Antibody Fv substitutions against a bacterial molybdopterin synthase sulfur carrier subunit

The target was the bacterial molybdopterin synthase sulfur carrier subunit: MIKINIEAFAILRDFFGKEFLEYEVPEGTTAQELLKLIAESYPQSEQILNVTRVAHRDEYLSHDEVLIENGSYALIPPVSGG

The starting Fv, numbered sequentially along each chain, was: VH: DVQLQESGPSLVKPSQTLSLTCSVTGDSVSRNDWSWIRKFPGNRLEYMGFVDILGIPYYNPSLKSRISITRDTSKNQYYLDLNSVTTEDTATYYCANLEKGYWGQGTLVTVSA VL: DIVLTQSPATLSVTPGNSVSLSCRASQSVIIFLHWYQQKSHESPRLLIKYASTLMSGIPSRFSGSGSGTDFTLSINSVETEDFGMYFCQQSLDDHVTFGGGTKLEIK

Every structure and outcome here reflects how a predictive model saw the interface, and none was measured in a lab.

The first mutant combined VH E99→D, VL I31→M and VL D94→E, and was predicted to be deleterious. VH D99 gave up contact with target A10 for a salt bridge to R13, while VL M31 lay against target F15 instead of I48. VL position 94 made no lasting contact with either side chain. The new charge pair apparently did not compensate for the other changes, and the starting design remained the template.

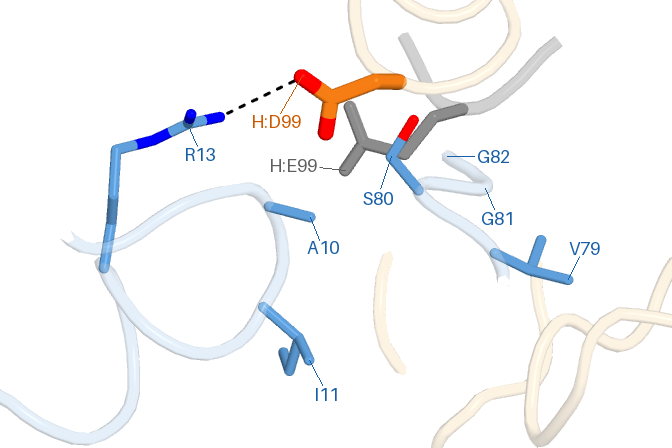
VH E99→D is shown near target A10, R13 and V79 to G82, with the old side chain gray, the new one orange and target residues blue. Only one of the repeated predictions is pictured each time, with dashes for its possible hydrogen bonds; the text goes by what most predictions agree on, which may be fewer bonds.

With VH D33→N, VH L98→M and VL V96→N, predicted affinity rose. All three sat by the target's C-terminal tail. VH N33 kept its contact with V79, VH M98 moved from S80 to G81, and VL N96, replacing a valine that only grazed the tail, hydrogen bonded to the G82 backbone. VH S35 and E99 also gained backbone bonds to the tail. Glycines offer little but backbone, so neutral polar partners plausibly suited them. This mutant became the template.

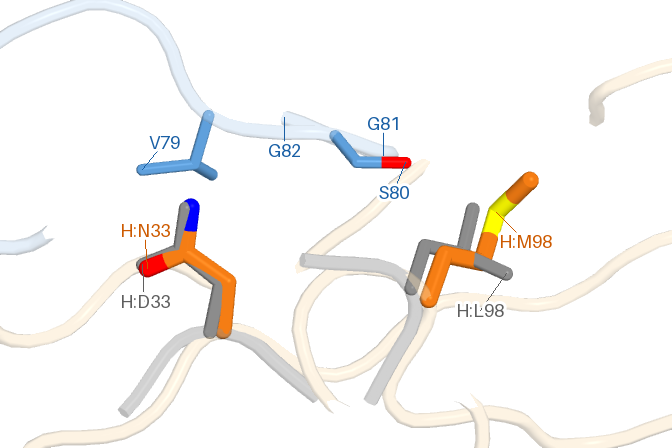
VH D33→N and L98→M are shown with target V79, S80, G81 and G82.

The CDR-H2 substitutions VH D52→N, I53→V and L54→I were computed to be favorable. VH N52 preserved the hydrogen bond to target Y60, and VH V53 still covered F9 and I76. VH I54 exchanged target E59 for I76, a better chemical match for an aliphatic side chain. Nearby, VH R31 gained a salt bridge to target D58, and VH Y58 bonded to target Y60. All three substitutions were carried forward.

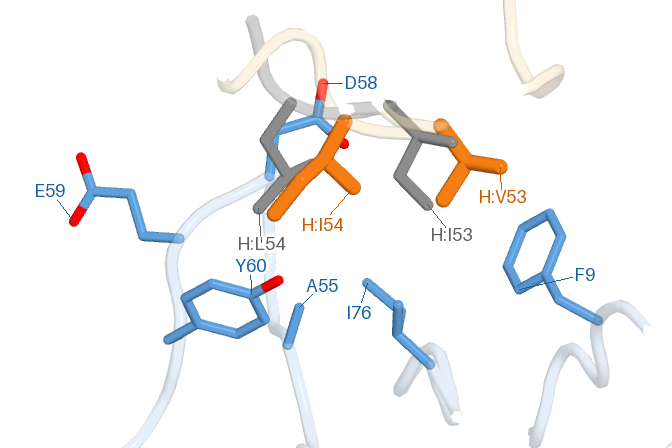
VH L54→I and I53→V are shown with target F9, D58, E59, Y60 and I76.

For VL I30→T, H34→A and Y50→K, predicted affinity fell sharply. The model could not place this mutant reliably, leaving no new contacts to interpret. In the template, VL I30 had touched target Q47, and VL Y50 had rested against I11 and bonded to its backbone. Losing that nonpolar surface may have mattered, though the substitutions could not be separated. The template was retained.

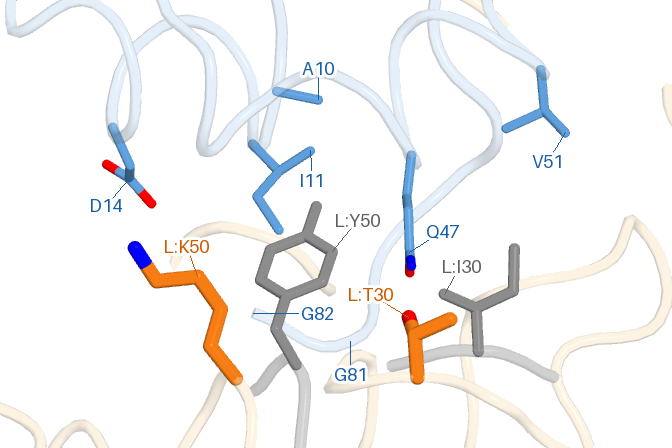
VL Y50→K and I30→T are shown with target A10, I11, D14, Q47 and V51.

Reverting VH I54→L on its own was expected to reduce affinity. Leucine kept target D58, Y60 and I76 and even added A55, but the bond from VH Y58 to target Y60 disappeared. Isoleucine's branching near the backbone may have positioned the loop better, so touching more of the target was not enough. Isoleucine stayed.

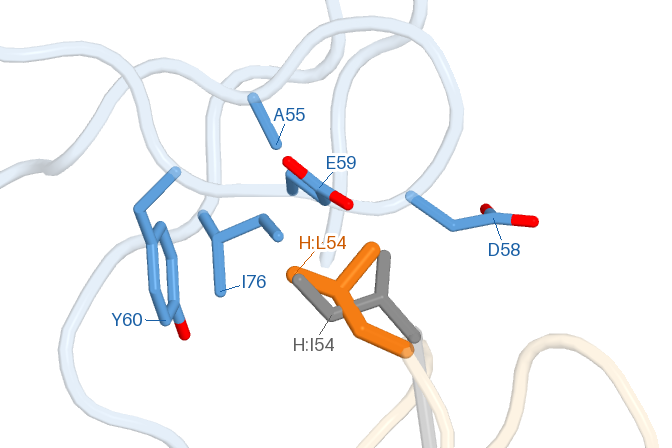
VH I54→L is shown with target A55, D58, E59, Y60 and I76.

The combination VL I30→S, Y50→E and L92→V was predicted to be strongly deleterious. The smaller VL S30 and V92 no longer reached target Q47 and P78, respectively. VL E50 still touched target I11, but lost the backbone bond and brought a negative charge close to D14. Lost packing and repulsion probably outweighed a new salt bridge from VH E99 to target R13, and the mutant was dropped.

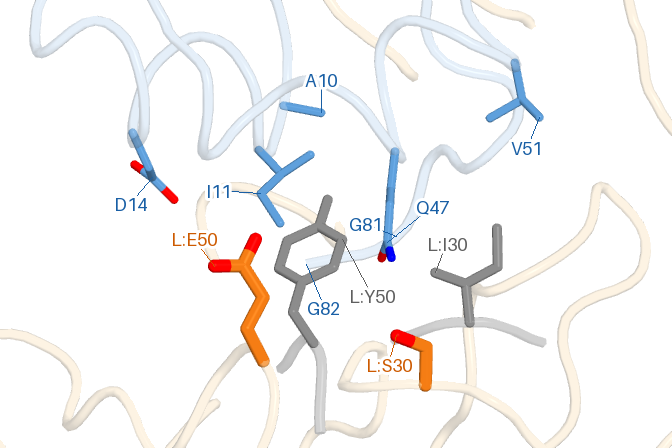
VL Y50→E and I30→S are shown with target I11, D14, Q47 and V51.

When VH I54→E, M98→Y and E99→D were combined, predicted affinity decreased greatly. No dependable binding geometry emerged, so any explanation rested on the template. There, VH I54 sat by target D58 and I76, an unwelcoming place for an acid, and VH M98 lay against G81, where a rigid ring might fit poorly. None was kept.

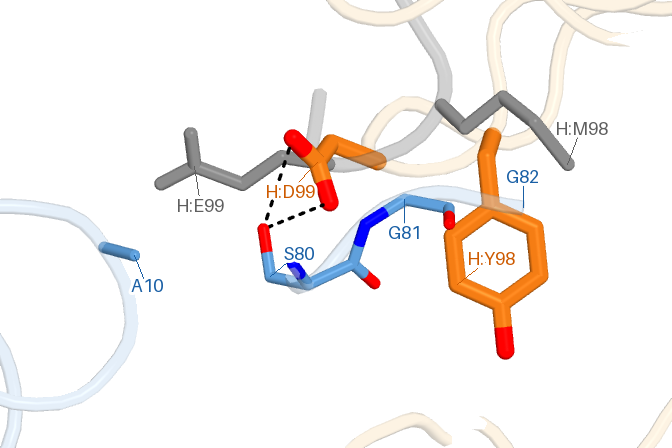
VH E99→D and M98→Y are shown with target A10, S80, G81 and G82.

The single substitution VH P57→I was expected to enhance affinity. Neither residue made a persistent contact with the target, so the effect was presumably indirect, perhaps through freeing the CDR-H2 backbone. VH N52 now reached target G82 and bonded to its backbone, and VH M98 touched S80. VH R31 lost target F9 and D58, and VH N33 lost V79. This became the new template.

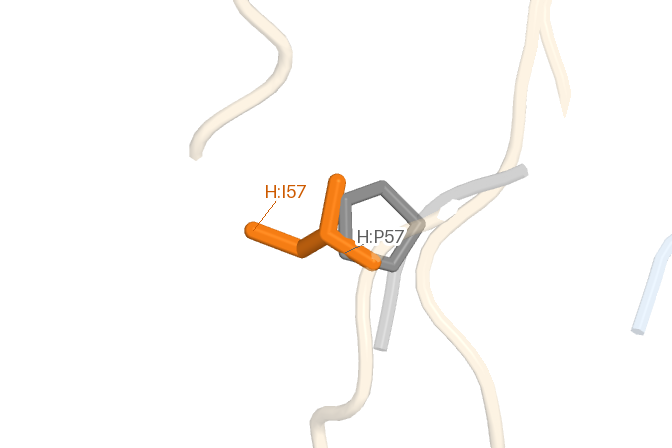
VH P57→I is shown, with no target residue close enough to be drawn.

A mutant carrying VH N33→Q, N52→R and M98→R was computed to be highly unfavorable. VH R52 kept the bond to target Y60, but lost G82 and approached the like charge of R53. VH Q33 only brushed target V79, while VH R98 bonded backbone to backbone with G81. The tail found new partners but left VH F50, suggesting that the longer side chains displaced it. The template stood.

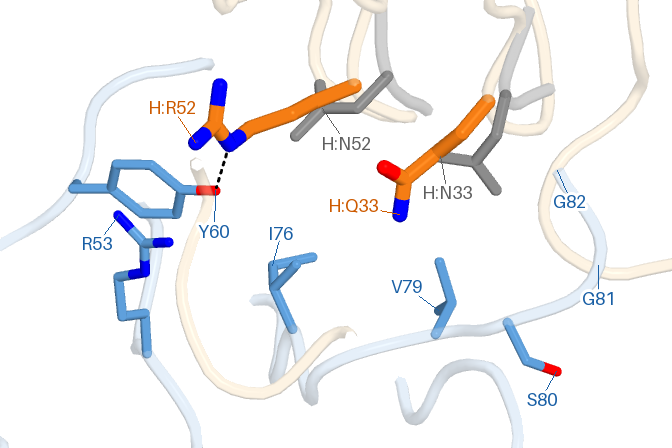
VH N52→R and N33→Q are shown with target R53, Y60 and V79 to G82.

Predicted affinity fell steeply with VH I54→L, VH E99→D and VL N96→V. VH L54 kept target D58 and I76, and VH D99 kept V79 while adding a bond to S80. Valine's side chain cannot hydrogen bond, however, and VL position 96 lost its link to the target G81 backbone. The bond from VH N52 to G82 went too. A looser tail was a likely cause, although leucine at VH 54 had already been unfavorable alone. These were discarded.

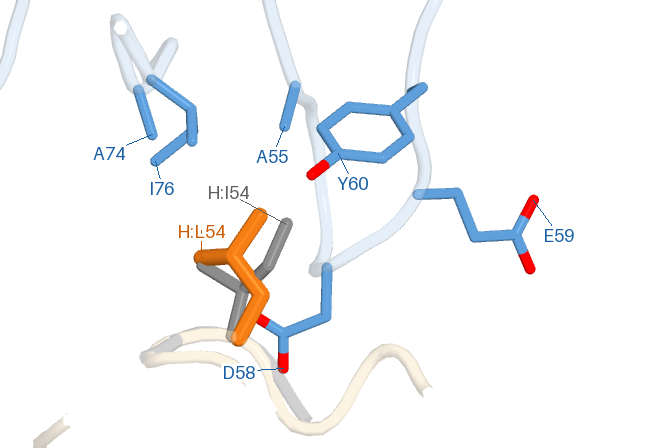
VH I54→L is shown with target A55, D58, E59, Y60 and I76.

Together, VH N33→G, M98→F and E99→D were predicted to be deleterious. Glycine lost the contact VH N33 had made with target G82. VH F98 met V79 and G81 instead of S80, and VH D99 added bonds to S80. The tail's tip left VH F50 and N52 for VH G101 and W103, apparently a poorer position. The template was unchanged.

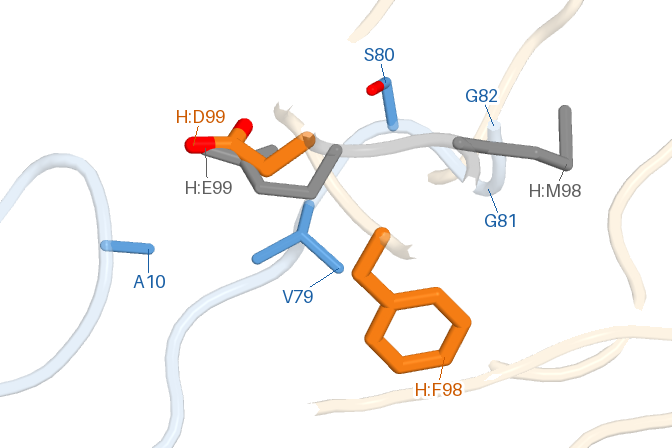
VH E99→D and M98→F are shown with target A10 and V79 to G82.

Introducing VH F50→Y, VH V53→H and VL Y50→H lowered predicted affinity. Each kept its old partners: target G81 and G82 for VH Y50, F9 for VH H53, which added I76, and I11 for VL H50. These contacts did little to explain the result. Elsewhere, VH R31 lost its salt bridge to target E7 and VL I31 lost I48, possibly because the more polar rings altered the fit. The mutant was set aside.

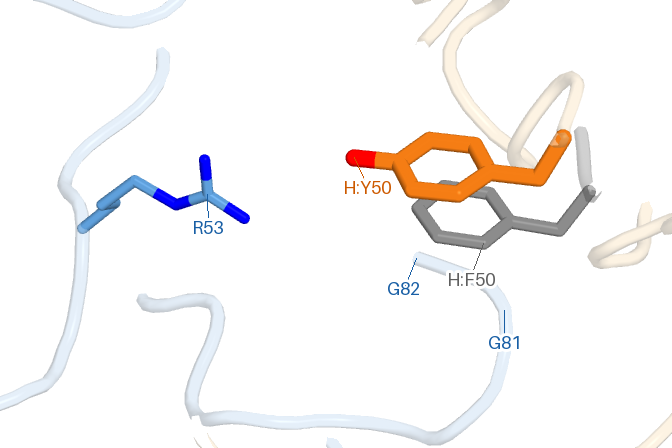
VH F50→Y is shown with target R53, G81 and G82.

The set VH S35→L, VH V53→L and VL S91→F was expected to reduce affinity. Each larger side chain reached more of the target: VH L35 met S80 and G81, VH L53 added I76, and VL F91 added P78 and V79. Yet VL H34 lost its hydrogen bond to S80, and VH N33 and M98 lost their tail contacts. The extra bulk may have crowded the tail, and it was not retained.

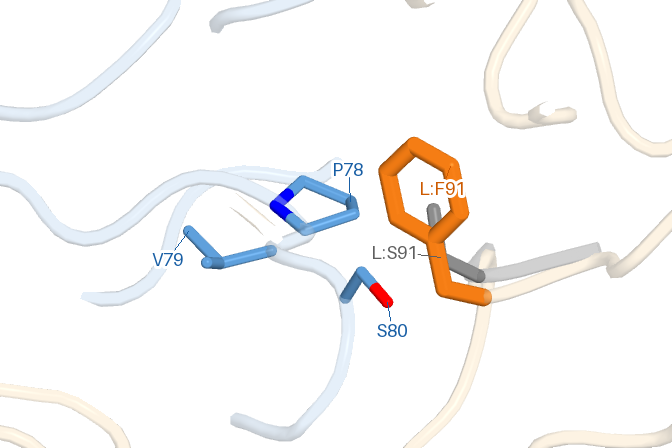
VL S91→F is shown with target P78, V79 and S80.

With VH I54→E, VL F32→Y and VL S91→L, predicted affinity decreased substantially. VH E54 came away from target D58 and I76, consistent with repulsion and lost hydrophobic contact. VL Y32 bonded to the target P78 backbone but left V51, and VL L91 traded S80 for a backbone bond to G81. The binding pose shifted, breaking the links from VH R31 to target E7 and VH N52 to target Y60. The template was kept.

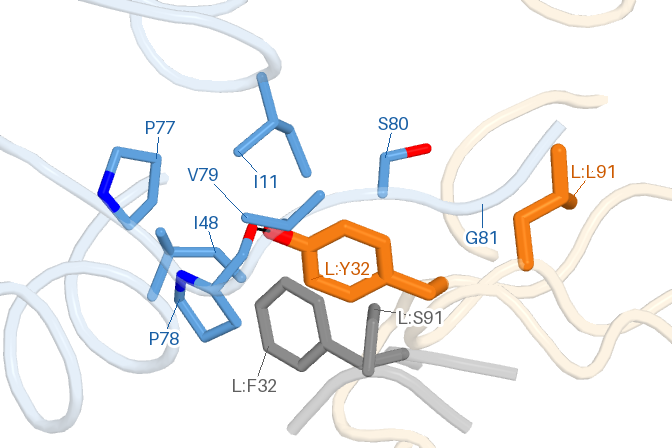
VL F32→Y and S91→L are shown with target I11, I48 and P77 to G81.

VH N33→S, VL I30→L and VL L92→W were together computed to be unfavorable. VH S33 exchanged contact with target G82 for a bond to the G81 backbone. VL L30 lost target Q47 and only skimmed V51, while VL W92 kept V51 and added P78. Weaker packing at VL 30 might have contributed, but the contacts gave no clear cause. These were not adopted.

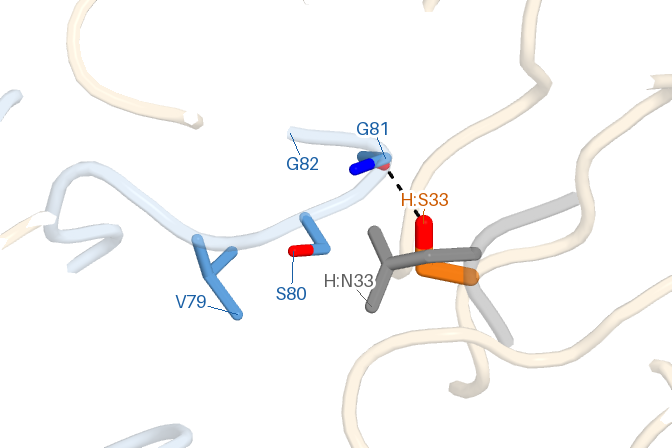
VH N33→S is shown with target V79, S80, G81 and G82.

The best design overall was therefore the template carrying VH D33→N, D52→N, I53→V, L54→I, P57→I and L98→M with VL V96→N. It had a confidently modelled interface and much higher predicted affinity than the start.

Its sequence was: VH: DVQLQESGPSLVKPSQTLSLTCSVTGDSVSRNNWSWIRKFPGNRLEYMGFVNVIGIIYYNPSLKSRISITRDTSKNQYYLDLNSVTTEDTATYYCANMEKGYWGQGTLVTVSA VL: DIVLTQSPATLSVTPGNSVSLSCRASQSVIIFLHWYQQKSHESPRLLIKYASTLMSGIPSRFSGSGSGTDFTLSINSVETEDFGMYFCQQSLDDHNTFGGGTKLEIK

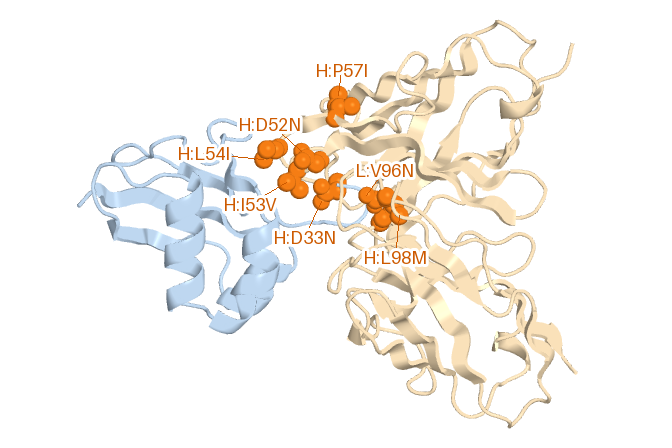
The final complex is shown with the target pale blue, the binder pale orange and side chains that differ from the start as orange spheres.

For this target, the predictions favored holding the V79 to G82 tail with neutral polar side chains: asparagines at VH 33, VH 52 and VL 96, plus VL H34 and a small VL S91. VH F50 and a flexible VH M98 lined that site. On one side, they favored VH V53 and I54 over target F9 and I76, with VH R31 paired to E7. On the other, they favored hydrophobic VL I30, I31, F32 and L92 against target I48, V51 and P78, with VL Y50 on I11.

Only the preferences for isoleucine over leucine at VH 54 and over proline at VH 57 were isolated, and the rest came from combinations. Those combinations argued against extra bulk around the tail, smaller side chains at VL 30 and 92, acids near target D14 or D58, and arginine near target R53. They also never favored aspartate at VH 99, even when it formed new bonds.